# Nanobody contacts with a Bacteroides replicative DNA helicase

Target helicase sequence, possibly a single domain: MSEIINPQDAELEEIILGSCLIESKAITLIADILRPEAFYNEKNLEIYATLQSMYRNGQKIDIITVKEELARRGKLEFIGGPYTLAHISGV

Starting nanobody sequence: EVQLVESGGGVVQPGGSLRLSCVASRIDFDSALMAWYRQTPGNQRDWLATITSRGRALYADSVKGRFTVSRDNAKNTVYLQMNSLRPEDTALYYCRDDEYDYWGQGTLVTVSS

Computed backbone of the complex, before any changes:
């Protein structure tokens, strides 16, 4: 059961998301236990929801595919554009 | 099989209001992340709003302050209250369980004088 994370944990949220973007297996460890609503930052919530959806639909997850899926859903601008994904992944 | 059925669309004057409904079946609605999208001809579907299983709502900037998403888990239904409608809100409106790639036929909203 996931709960809203402390607002001061924004860096933790980014670490979780970055791990999923870089390590394709990271999402398999958390998809069934971490719900999108656990993310306090709205942009991080929507990024994770997209990651979780891609995982459940058998889609490959990397920075490029996640960017394209966010764009397809009309959410890329909301989360701050491709720069946000690059920042989170540490590139 | 999963079914999402949108309703409540119609023709309305600028400045008017409409309430859309989406009834879901054969999903775990109480745990679902539900969302509303819209599509105009020749364009991809645009995200409008998301509502979490516990009722937290998120909005795209284009509709924030005018649209309100809500849910009634007892009825497996998500709603989109649309106020202060403008001609550019004319579109086919879809609901979705955002974890999956299932779409209904949508409900048409036309805003014209």
């Amino acid at each position: 059961m996931s709960e809203i994370i402390n607002p001061q944990d924004a860096e933790l949220e980014e670490i979780i998301l970055g791990s999923c973007l870089i390590e394709s297996k990271a999402i398999t460890l958390i998809a069934d236990i971490l719900r999108p609503e656990a993310f306090y930052n709205e942009k991080n919530l929507e990024i994770y929801a997209t990651l979780q959806s891609m995982y459940r639909n058998g889609q490959k997850i990397d920075i490029i595919t996640v960017k394209e899926e966010l764009a397809r859903r009309g959410k890329l601008e909301f989360i701050g554009g491709p720069y946000t994904l690059a920042h989170i992944s540490g590139v | 099989e999963v079914q999402l059925v949108e309703s409540g669309g119609g023709v309305v004057q600028p400045g008017g209001s409409l309430r859309l409904s989406c009834v879901a079946s054969r999903i775990d609605f109480d745990s679902a992340l539900m969302a509303w999208y819209r599509q105009t001809p020749g364009n991809q579907r645009d995200w409008l709003a998301t509502i979490t299983s516990r009722g937290r709502a998120l909005y795209a900037d284009s509709v924030k302050g005018r649209f309100t998403v809500s849910r009634d888990n007892a009825k497996n239904t998500v709603y989109l209250q649309m106020n202060s409608l403008r001609p550019e809100d004319t579109a086919l409106y879809y609901c979705r369980d955002d974890e999956y790639d299932y779409w209904g036929q949508g409900t048409l909203v036309t805003v014209s004088s």

The site was largely helical. The binder's CDR2 loop faced target residues Arg35 to Glu46, a stretch rich in glutamates, while CDR3 and nearby framework residues met target Arg56, Arg72, Arg73 and Lys75. All structures and effects on binding were computed predictions rather than measurements. Each design was compared with its parent sequence, the best obtained up to that point.

## CDR2 and the acidic stretch

With Ser53Tyr and Leu58Arg together, the binder was predicted to bind far worse. Binder Ser53 had hydrogen-bonded to target Arg35 and Glu37, and binder Leu58 had rested against target Glu42, Leu45 and Glu46. The larger side chains may have crowded the site, but no reliable pose emerged and neither replacement could be singled out.

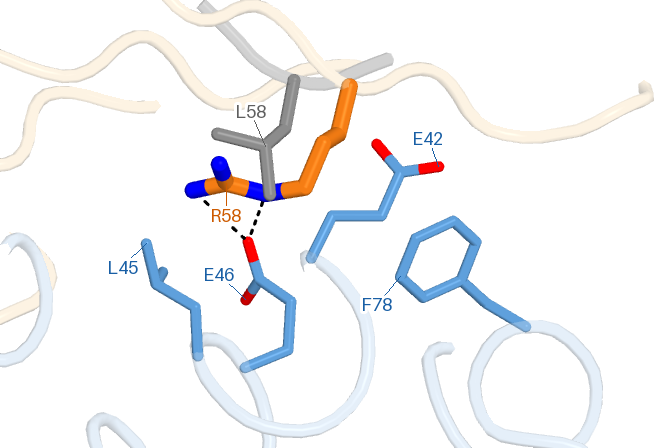
Leu58Arg is shown with the old side chain in gray, the new in orange, and target Glu42, Leu45, Glu46 and Phe78 in blue. Only one of the repeated predictions is pictured each time, with dashes for its possible hydrogen bonds; the text follows the consensus of the predictions, so the two can differ.

Incorporating Thr50Tyr sharply reduced predicted affinity. The binder's threonine had hydrogen-bonded to target Glu46, and the variant could not be placed with confidence. An aromatic ring was probably too large for this position.

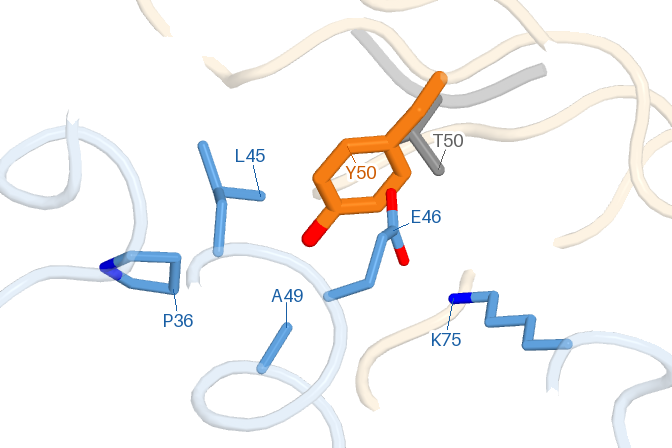
Thr50Tyr is shown beside target Leu45, Glu46 and Lys75.

Arg56Leu was predicted to render the binder much less potent at binding. The binder's arginine had hydrogen-bonded to the backbone of target Phe39 and Tyr40. A leucine side chain cannot donate such bonds, which may explain why no dependable complex was obtained.

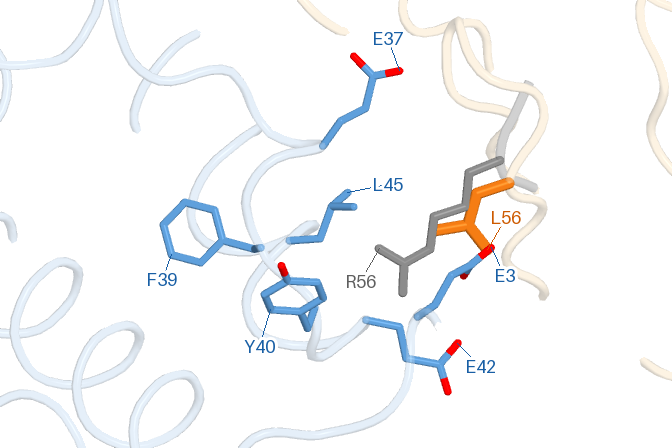
Arg56Leu is shown near target Glu37, Phe39 and Tyr40.

## CDR3 beside target Arg56

The replacement Tyr100Leu left the modelled hold on the target about the same and was not retained. Binder Tyr100 had lain against target Arg56, whereas leucine found no steady partner. Binder Trp47 and Thr52 gained contacts with target Gly74 and Leu45, respectively, perhaps offsetting that loss.

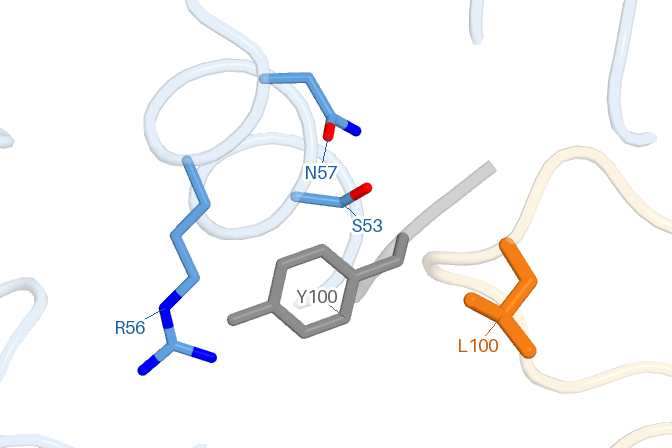
Tyr100Leu is shown with target Ser53, Arg56 and Asn57.

## CDR2 around target Leu45

The binder with Leu58Thr was expected to bind about as avidly as the parent sequence, which stayed in place. Threonine still touched target Glu42 and Glu46 but exchanged target Leu45 for Phe78, apparently an even trade.

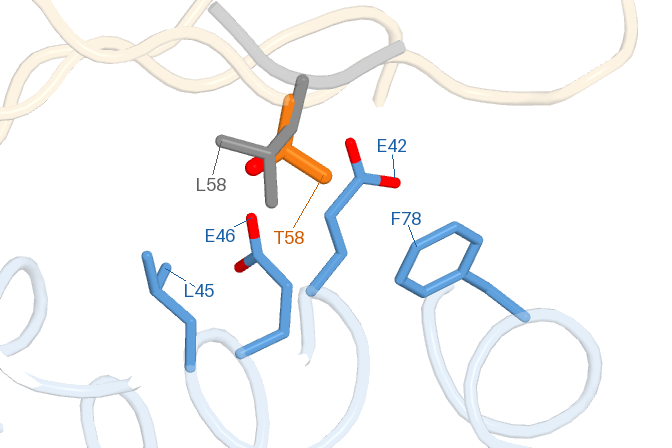
Leu58Thr is shown among target Glu42, Leu45, Glu46 and Phe78.

As for Leu58Val, the binder was predicted to bind better, and the replacement was carried forward. Valine reached target Phe78 while keeping Glu42, Leu45 and Glu46, and binder Arg56 gained a hydrogen bond to the target Glu37 backbone. Valine has threonine's compact, branched shape with a methyl in place of the hydroxyl, which probably suited the nonpolar Leu45 and Phe78 better.

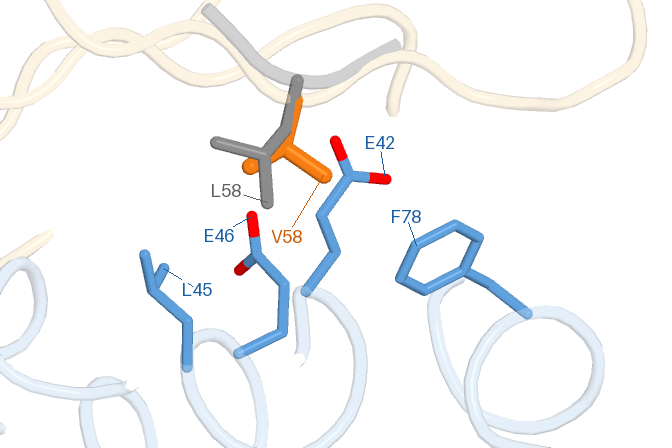
Leu58Val is shown among target Glu42, Leu45, Glu46 and Phe78.

Incorporating Arg56Ile reduced predicted affinity. In the new parent sequence, binder Arg56 had bonded to the backbone of target Glu37, Phe39 and Tyr40 and leaned on Tyr40 and Leu45. Isoleucine merely touched Glu37, suggesting that nonpolar contact could not replace those bonds.

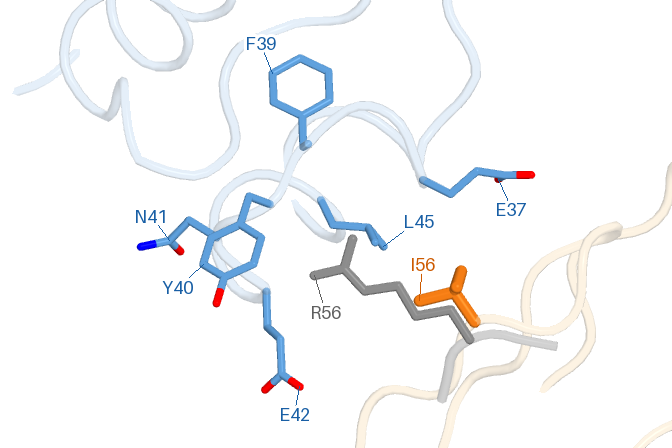
Arg56Ile is shown near target Glu37, Phe39, Tyr40 and Leu45.

## Polar contacts of CDR2 and CDR3

Thr50Ile with Asp101Asn was predicted to make the binder far less potent at binding, and no trustworthy pose emerged. Isoleucine removed the hydroxyl that had bonded to target Glu46, whereas binder Asp101 had only grazed target Arg72. The lost hydroxyl was a plausible cause, although the effects were not separated.

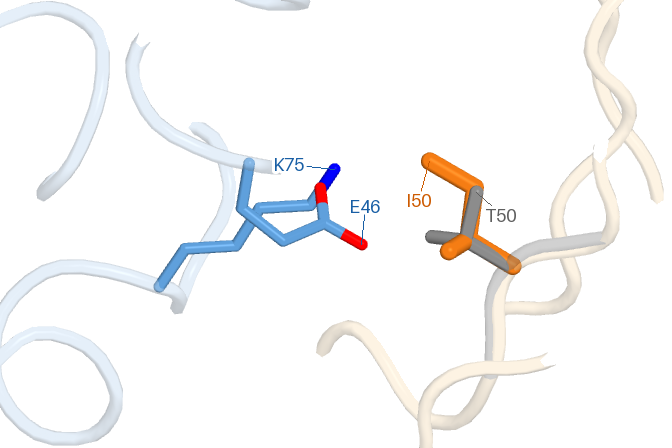
Thr50Ile is overlaid on the parent pose beside target Glu46 and Lys75.

The replacement Arg56Tyr made the modelled hold much looser. Tyrosine hydrogen-bonded to target Glu42 and touched Leu45, but lost arginine's bonds to the target backbone. As with leucine and isoleucine, the likely deficit was arginine's ability to reach several backbone carbonyls at once.

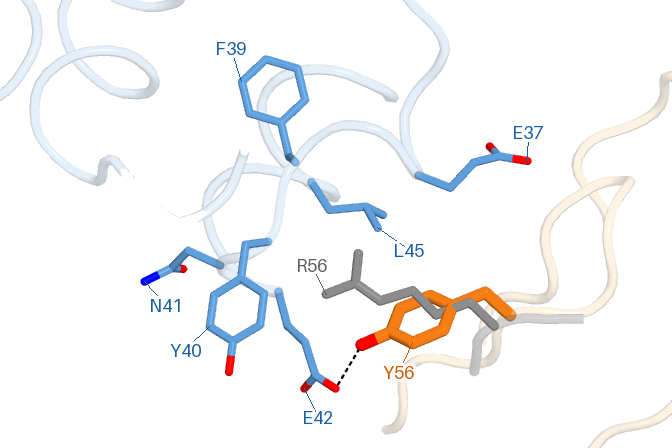
Arg56Tyr is shown near target Phe39, Tyr40, Glu42 and Leu45.

The binder with Tyr59Asp and Glu99Arg was expected to bind far less avidly than the parent sequence. Binder Tyr59 had only brushed target Phe78, but binder Glu99 had formed a salt bridge with target Arg56 and, through its backbone, hydrogen bonds to target Ser53 and Asn57. Reversing that charge may have caused repulsion, though the paired replacements and uncertain pose left the cause open.

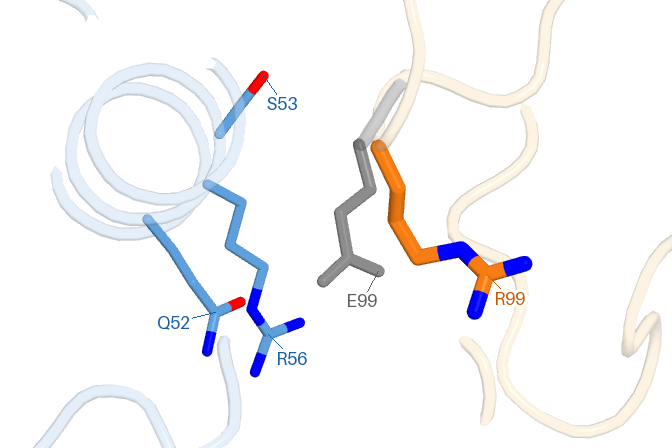
Glu99Arg is overlaid on the parent pose near target Gln52, Ser53 and Arg56.

As for Asp98Met with Glu99Val, predicted binding ended up far worse. Binder Asp98 and Glu99 had formed salt bridges with target Lys75 and Arg56, respectively. Neither nonpolar replacement could pair with these charges, possibly explaining the lack of a reliable pose.

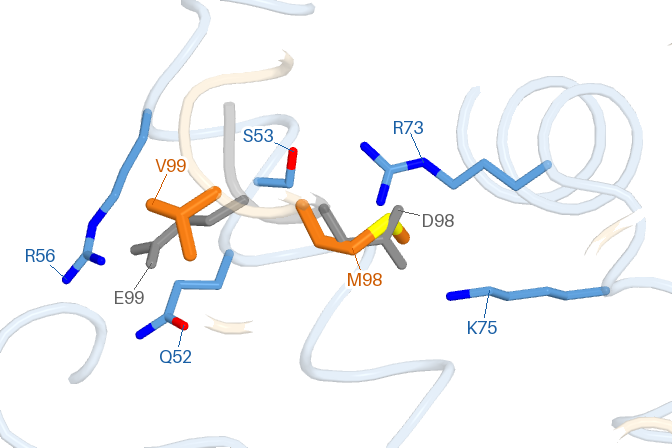
Asp98Met and Glu99Val are overlaid on the parent pose near target Arg56, Arg73 and Lys75.

## CDR2 at target Glu37

Incorporating Thr52Gln greatly reduced predicted affinity. Glutamine kept threonine's contact with target Glu37 and added Leu45, and some packing appeared elsewhere. However, binder Arg54 lost its salt bridge to target Glu37, and binder Arg56 lost its bonds to the target backbone at Glu37 and Phe39. The longer side chain seemed to disturb its neighbours' polar contacts.

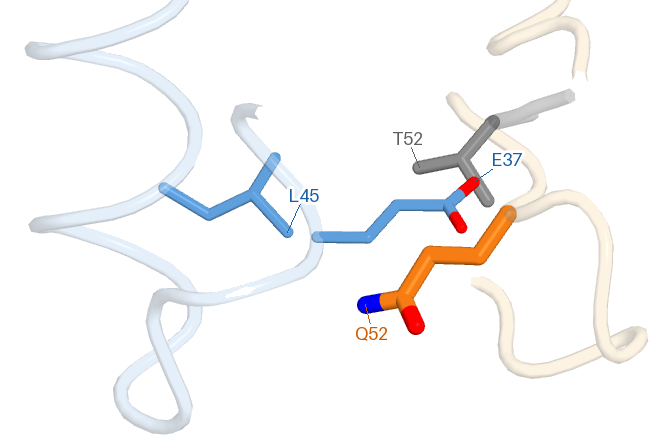
Thr52Gln is shown with target Glu37 and Leu45.

Arg54Lys was predicted to leave the binder about equally potent at binding and was not kept. Lysine made only marginal contact with target Glu37, where arginine had formed a salt bridge. Elsewhere, binder Trp47 gained a backbone hydrogen bond with target Arg73 as binder Asp98 lost one. The salt bridge alone therefore appeared dispensable.

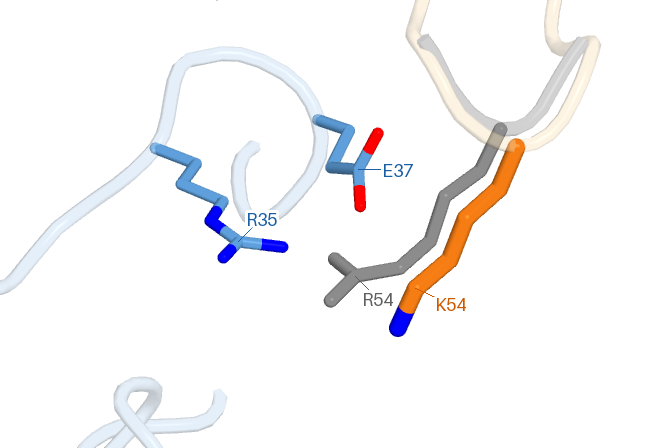
Arg54Lys is shown with target Arg35 and Glu37.

## The basic patch and the adjoining CDR2 contacts

The replacement Arg96Ile tightened the modelled hold and entered the parent sequence. Binder Arg96 had sat close to the like charges of target Arg72 and Arg73. Isoleucine made no steady target contact, so the gain probably reflected relief of repulsion. Binder Asp98 also gained a salt bridge with target Arg73.

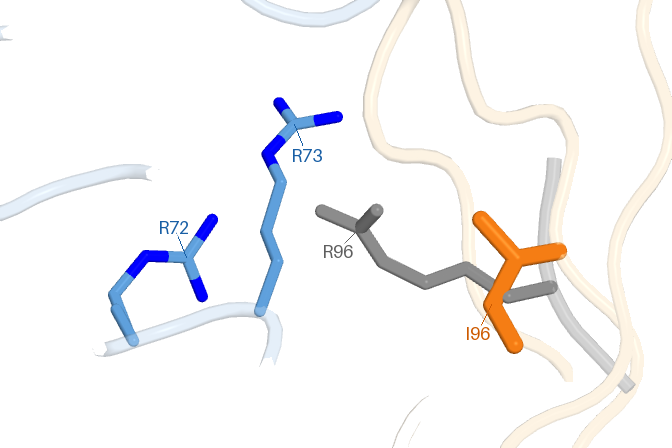
Arg96Ile is shown near target Arg72 and Arg73.

The binder with Thr50Ser and Asp98Tyr was expected to bind more avidly, and both replacements were carried forward. Binder Ser50 kept the hydrogen bond to target Glu46 and added one to Lys75. Binder Tyr98 gave up aspartate's salt bridges but no longer placed a negative charge near target Glu46. It lay against target Ala49, Thr50, Arg73 and Lys75, hydrogen-bonding to target Thr50 and Lys75. Either replacement, or both, could have produced the gain.

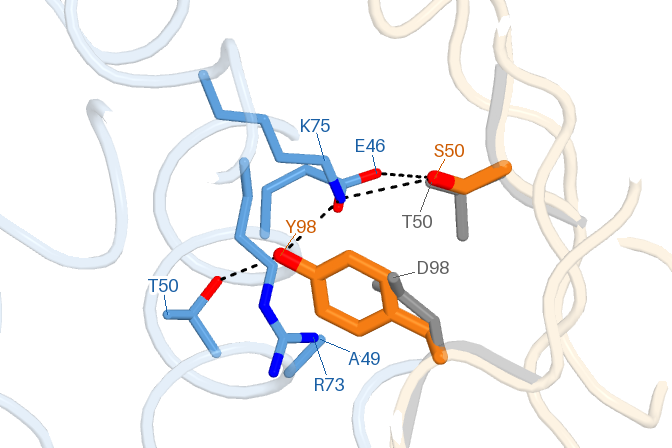
Asp98Tyr and Thr50Ser are shown among target Glu46, Ala49, Thr50, Arg73 and Lys75.

With Thr52His and Glu99Asp, the binder was predicted to bind far worse, and neither was retained. Histidine still touched target Glu37, reached Leu45 and bonded to Glu46, but the pose shifted and binder Ser50 lost its own bond to that glutamate. Binder Asp99 lost the salt bridge to target Arg56 and had no stable contact. Added bulk at binder position 52 and shorter reach at 99 were both plausible causes.

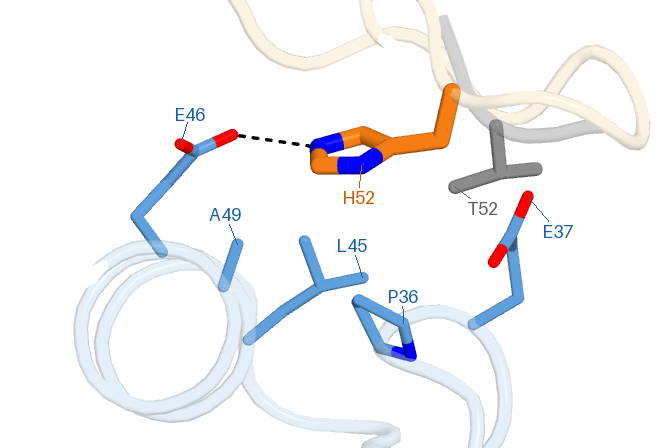
Thr52His is shown near target Glu37, Leu45 and Glu46.

## The whole interface

The best design carried Thr50Ser, Leu58Val, Arg96Ile and Asp98Tyr and was predicted to bind far better than the starting nanobody, with a confidently modelled interface.

Final sequence: EVQLVESGGGVVQPGGSLRLSCVASRIDFDSALMAWYRQTPGNQRDWLASITSRGRAVYADSVKGRFTVSRDNAKNTVYLQMNSLRPEDTALYYCIDYEYDYWGQGTLVTVSS

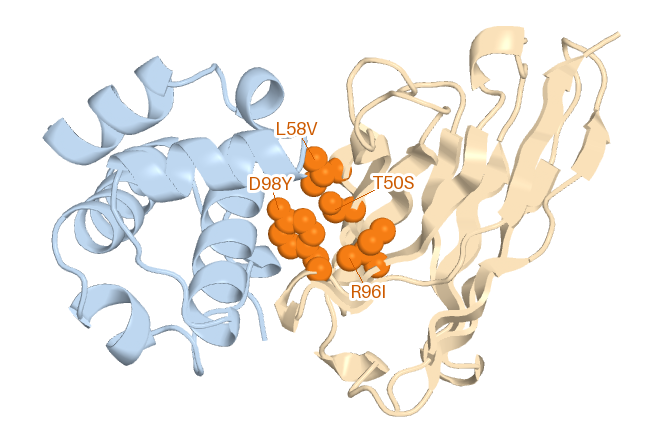
The final complex is shown with the target in pale blue, the binder in pale orange and the replaced side chains as orange spheres.

In the binder's CDR2, the predictions favored arginine at 56 to engage the target backbone, a small hydroxyl side chain at 50 for target Glu46, compact threonine at 52, and valine at 58 against target Leu45 and Phe78. In CDR3, they favored uncharged isoleucine at 96 beside the target's arginines and, together with binder Ser50, tyrosine at 98. Keeping glutamate at 99 for target Arg56 also seemed useful, although it was only ever replaced alongside another residue. Binder positions 54 and 100 tolerated lysine and leucine, respectively. The predictions argued against bulk at binder positions 50 and 52, loss of binder Arg56, and positive charge facing the target's basic patch.